The starting design was a nanobody modelled against a BON domain-containing protein from Burkholderiaceae. All structures and outcomes described here came from computation rather than measurement, and real binding may differ.

Target sequence: MSTAKSASQVPTSKSADRALQKRVRAALTKAKDVTASNITVRAHGGAVILEGSVPDQDDIDKAAAVAKGVSGVTSVKNVLTVRSPGQ

Starting nanobody, numbered sequentially along the chain: QVQLQESGGGLVQAGGSLRLSCAASGTLPGNNYMGWYRQAPGKERELVASISTGGRTIYADSVKGRFTISRDNAKNTVYLQMNSLKPEDTAVYYCAVDLRTGRGGTLIQFYWGQGTQVTVSS

The nanobody lay across a helix and a strand of the target. In CDR3, the backbones of T106 and I108 hydrogen-bonded to those of target N78 and V76, while F110 rested against target K68, V73, T74 and S75. The helical lysine K68 also formed a salt bridge with binder D98 and touched binder Y37 and W112. Earlier in that helix, target D58 and D61 met binder R56, with binder Y33 and R100 also reaching target D61. From the framework, E44 paired with target R23, and R45 made a backbone hydrogen bond to target G69.

Each step altered the baseline, the best design up to that point.

## Step 1: F110P

In simulations of the complex, the F110P variant was predicted to bind far less favorably than the baseline. The phenylalanine had spanned the target's helix and strand, from K68 to S75; with proline, no reliable pose emerged. Proline has little reach and constrains the backbone, either of which could have disturbed this part of CDR3.

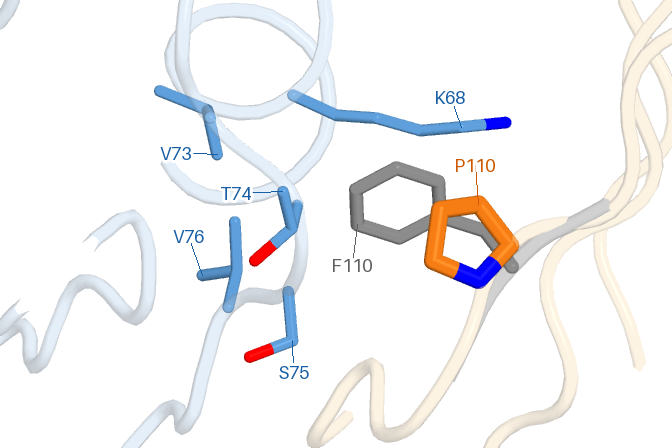
F110P near target K68 and V73 to V76, with the old side chain in gray, the new one in orange and target residues in blue. Each close-up shows one of several predicted models, with close polar atoms joined by dashes; the discussion ignores those that don't recur across predictions.

## Step 2: F110G

Against the baseline, F110G lost on predicted affinity. The model could not place this variant with confidence. Glycine removes the side chain and frees the backbone, so the lost ring, rather than proline's rigidity alone, was a plausible cause of both results.

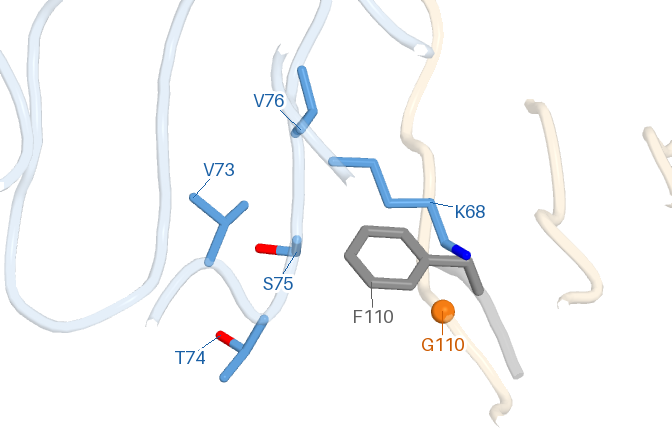
F110G beside target K68 and V73 to V76.

## Step 3: F110I

With F110I, the predicted association deteriorated sharply, and the pose was again uncertain. Isoleucine is hydrophobic, but it branches near the backbone and lacks a flat face. Hydrophobicity alone was apparently insufficient at the site beside target K68 and V73.

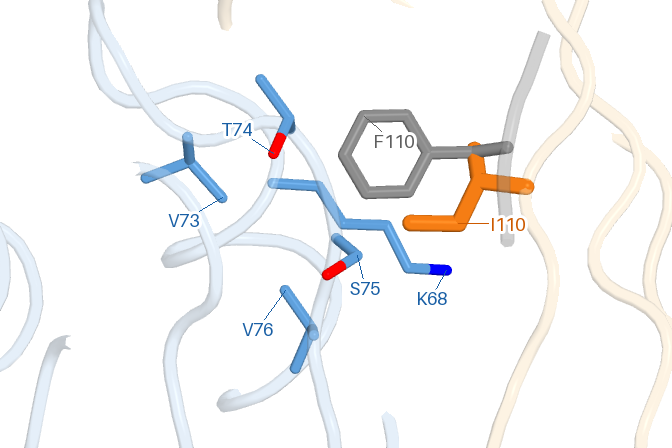
F110I beside target K68 and V73 to V76.

## Step 4: R56F

When R56F was present, the binder's modelled hold on the target loosened. This CDR2 arginine had formed salt bridges with target D58 and D61, which phenylalanine cannot do. No dependable pose was found, but a neutral ring was probably a poor partner for this acidic patch.

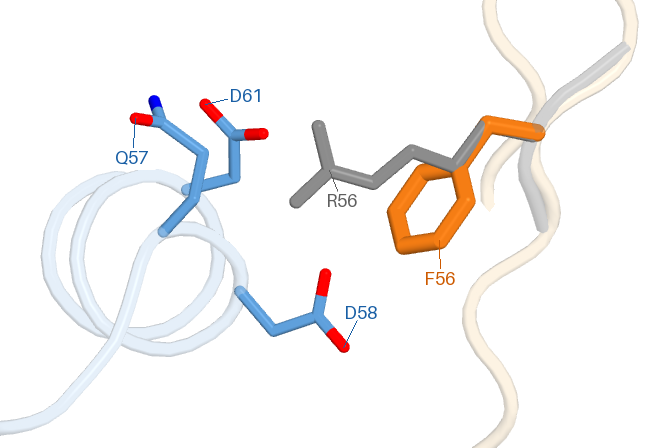
R56F, laid onto the earlier design's pose, near target Q57, D58 and D61.

## Step 5: F110M

The F110M variant was predicted to bind less favorably than the baseline. Methionine still lay against target K68 but gave up V73, T74 and S75. The framework also lost packing, with Y37, E44 and R45 no longer resting on target K68, V70 and G69, respectively. A flexible chain seemed unable to seat the binder as the broad ring had.

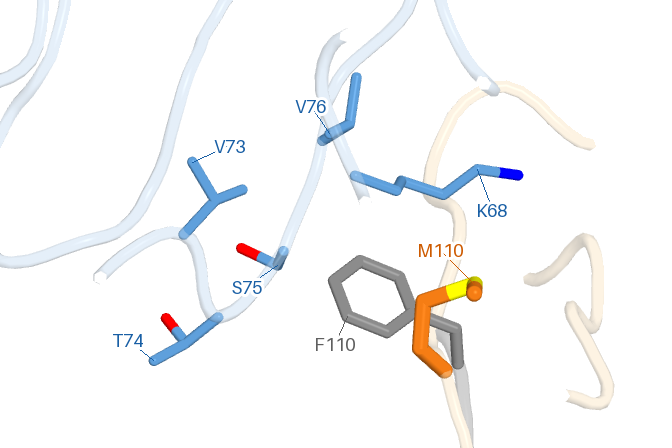
F110M beside target K68 and V73 to V76.

## Step 6: R56F and D98E

The variant carrying R56F and D98E lost heavily on predicted affinity, and its position on the target was unresolved. The first substitution removed the arginine facing target D58 and D61; the second lengthened the acidic partner of target K68. The loss exceeded that from R56F alone, suggesting that glutamate's extra methylene was unwelcome, although D98E was never tested separately.

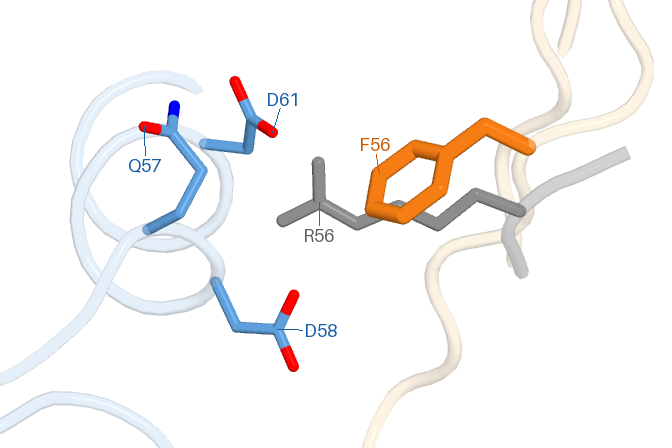
R56F near target Q57, D58 and D61.

## Step 7: I108V and F110D

With I108V and F110D, the modelled association deteriorated. D110 formed a salt bridge with target K68 but lacked the ring's other contacts. The pose shifted: V108 had no lasting contact, and binder L107 took over the backbone hydrogen bond and packing with target V76. Binder E44 lost target V70 and S71, and R45 stopped packing on target G69. The new charge pair did not offset these changes, though the cost could not be divided between the substitutions.

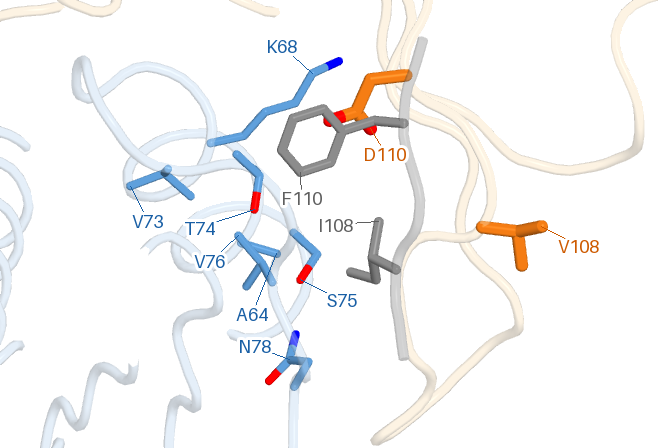
I108V and F110D near target A64, K68, V73 to V76 and N78.

## Step 8: R56Y

Once R56Y was introduced, the binder's predicted grip loosened. Tyrosine still rested on target D58, but the salt bridges to target D58 and D61 disappeared, as did the distant contact between binder T106 and target V79. Both aromatic replacements thus pointed to a preference for positive charge at position 56.

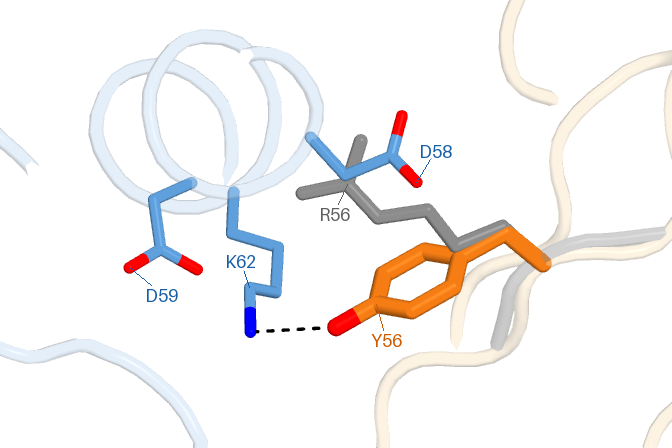
R56Y near target D58, D59 and K62, with the old binder laid onto the new pose.

## Step 9: A96S

In simulations, the A96S variant was predicted to bind more favorably than the baseline. The alanine, at the base of CDR3, had only grazed target K68, whereas serine hydrogen-bonded to it. The hydroxyl probably gave the lysine another polar partner while adding little bulk. A96S was carried into the new baseline.

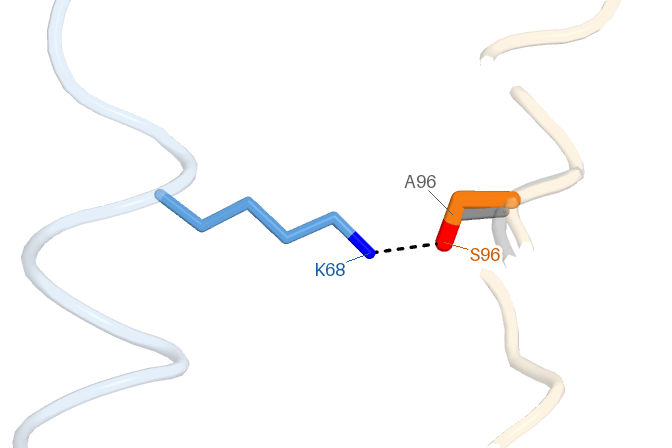
A96S beside target K68.

## Step 10: R100Y and L107I

Against this baseline, the variant with R100Y and L107I roughly tied on predicted affinity. Tyrosine gave up the salt bridge to target D61 and found no stable partner. Isoleucine lay on target K77 as leucine had, while binder I108 lost its packing on target V76. Unless the substitutions offset each other, the salt bridge from R100 mattered less than those from R56. Neither was kept.

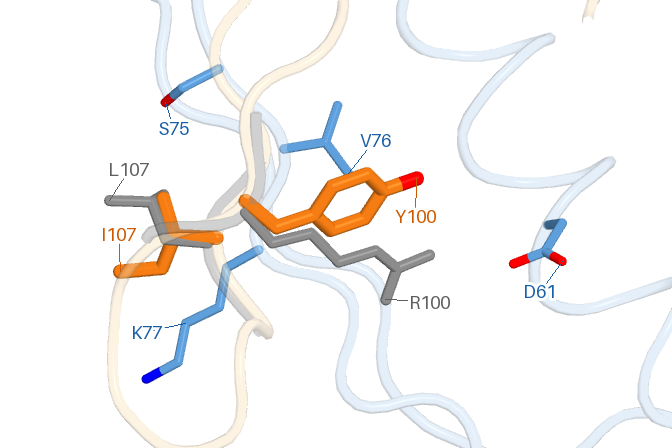
R100Y and L107I near target D61, S75, V76 and K77.

## Step 11: D98N

With D98N, the computed association deteriorated greatly. Asparagine resembles aspartate in shape and still touched target K68, but the salt bridge became an ordinary hydrogen bond. Binder L107 and I108 lost their packing on target K77 and V76, while binder D61 gained contact with target K32. So small a change in shape implicated the missing negative charge.

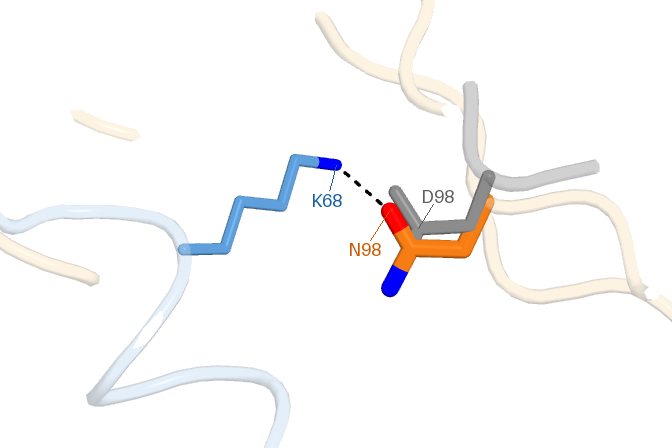
D98N beside target K68.

## Step 12: P29S

With P29S in place, the binder's predicted hold stayed about the same. Neither residue at this CDR1 position made sustained contact with the target, which probably explains the indifference. The baseline retained proline.

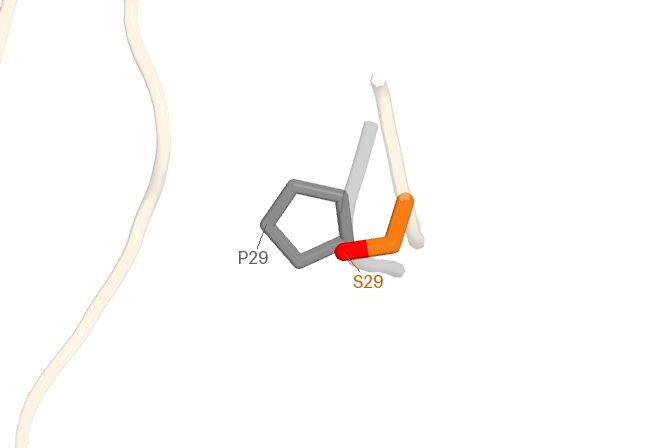
P29S, with no target residue close enough to be drawn.

## Step 13: Q109Y

The Q109Y variant was computed to bind more favorably than the baseline. Glutamine had scarcely reached target S75, whereas tyrosine packed against it. The broad ring probably covered more of the strand beside binder F110. Q109Y joined A96S in the baseline.

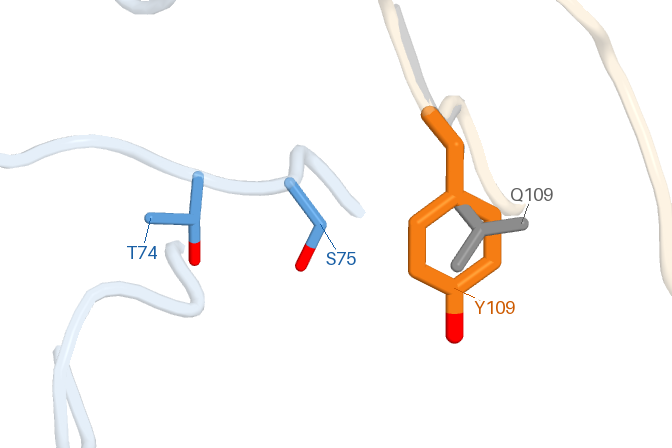
Q109Y beside target T74 and S75.

## Step 14: D98A

Against the baseline, D98A lost by a wide margin on predicted affinity. Alanine made no salt bridge and only brushed target K68. Binder R45 lost its backbone hydrogen bond and packing with target G69, and E44 slipped off target V70. New packing of binder Y33 on target D61 and F110 on target V76 did not compensate. Taken together, the variants at position 98 suggested a need for negative charge, perhaps at aspartate's particular length.

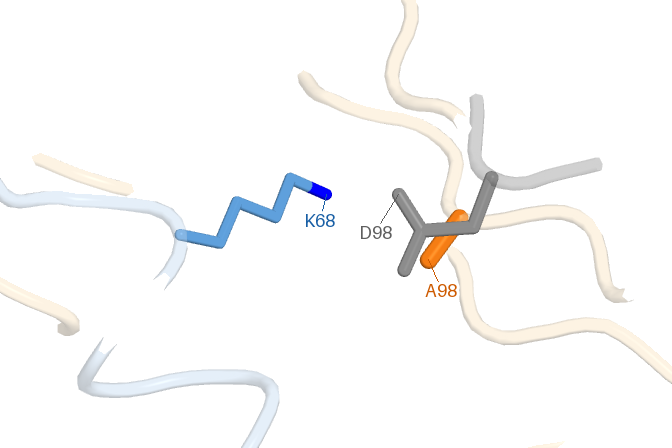
D98A beside target K68.

## Step 15: G30S and Y33T

With G30S and Y33T in CDR1, the modelled association improved. Position 30 had no persistent target contact before or after. Y33 by now only skimmed target D61, and threonine made no steady contact; binder Y37 also lost its hydrogen bond to the backbone of target A65. The contacts did not explain the gain, and neither substitution could be credited alone. Both entered the baseline.

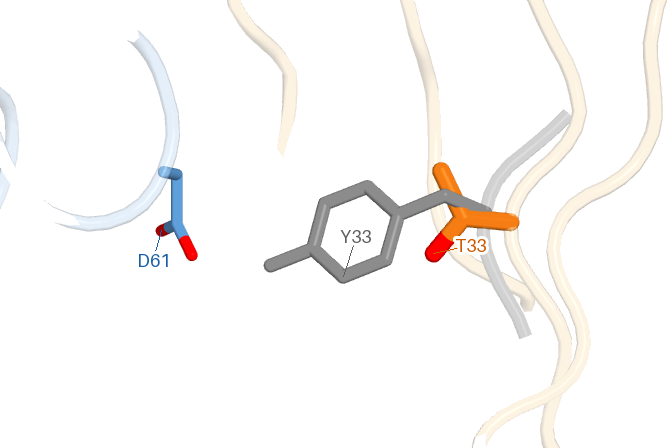
Y33T near target D61.

## Step 16: R103S

When R103S was present, the binder's computed grip was essentially unchanged. Neither side chain at this CDR3 position engaged the target consistently, so the charge appeared dispensable. Binder T106 gained packing on target N78 without evident benefit, and the substitution was not kept.

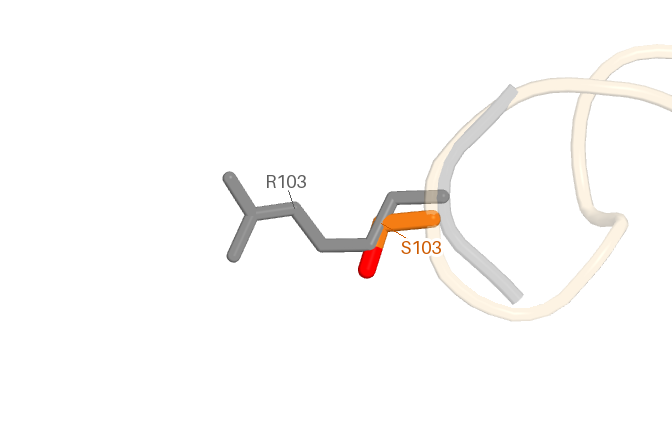
R103S, with no target residue close enough to be drawn.

## Step 17: L107M and Y109L

From simulations, the variant with L107M and Y109L was expected to bind about as favorably as the baseline. Methionine preserved the contact with target K77, leucine made only glancing contact with target S75, and binder I108 regained packing on target V76. Small gains and losses may have cancelled, so tyrosine at 109 was not necessarily unique. The baseline stood.

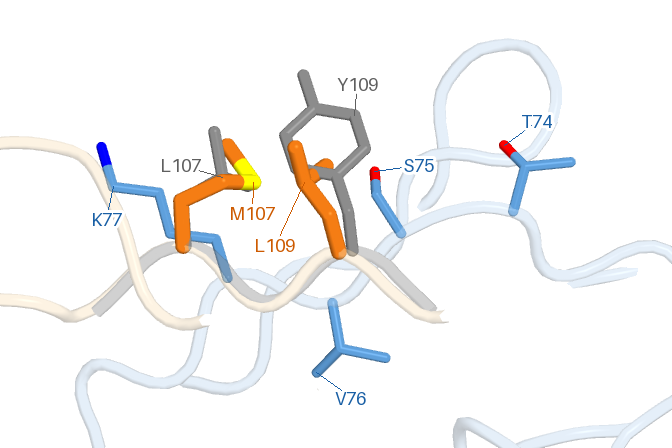
L107M and Y109L near target T74, S75, V76 and K77.

## Step 18: I58V

Against the baseline, I58V approximately tied on predicted affinity. In CDR2, the isoleucine had been resting on target D61 and K62; the shorter valine retained only K62. Meanwhile, binder D61 gained a salt bridge to target K62, possibly balancing the loss. Isoleucine was retained.

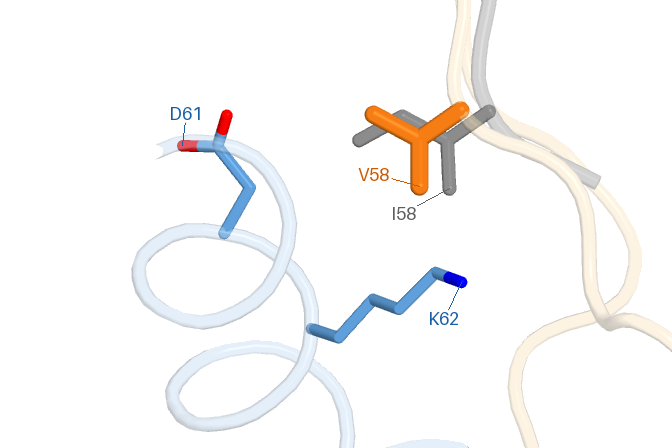
I58V beside target D61 and K62.

## The final design

The best design was that of step 15, carrying G30S, Y33T, A96S and Q109Y. It was predicted to bind far better than the starting nanobody, with a confidently modelled interface.

Final sequence: QVQLQESGGGLVQAGGSLRLSCAASGTLPSNNTMGWYRQAPGKERELVASISTGGRTIYADSVKGRFTISRDNAKNTVYLQMNSLKPEDTAVYYCSVDLRTGRGGTLIYFYWGQGTQVTVSS

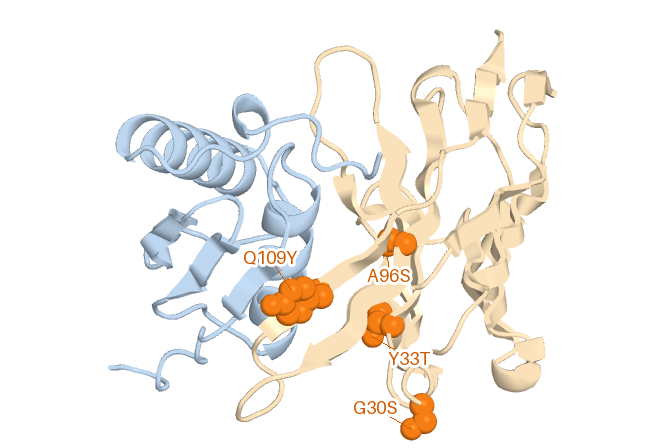
The final complex, with the target in pale blue, the binder in pale orange and the side chains that differ from the start as orange spheres.

## What the target wants

The predictions favored a binder organized around target K68: aspartate at 98 to pair with its charge, a small hydroxyl at 96 to hydrogen-bond to it, and phenylalanine at 110 to bridge from it to the neighboring strand. They also favored arginine at 56, facing target D58 and D61, and tyrosine over glutamine at 109, against target S75. The backbone pairing of binder 106 and 108 with the strand persisted in the final design, as did the framework contacts around target G69, although those framework residues were never varied.

Positions 29 and 103 tolerated serine, 58 tolerated valine, and 107 accepted other hydrophobic side chains in paired substitutions. The CDR1 pair S30 and T33 was favored for reasons that remained unclear. The changes to avoid, according to the predictions, were neutralizing D98, exchanging R56 for an aromatic residue, and replacing the ring of F110 with a small, aliphatic or flexible side chain.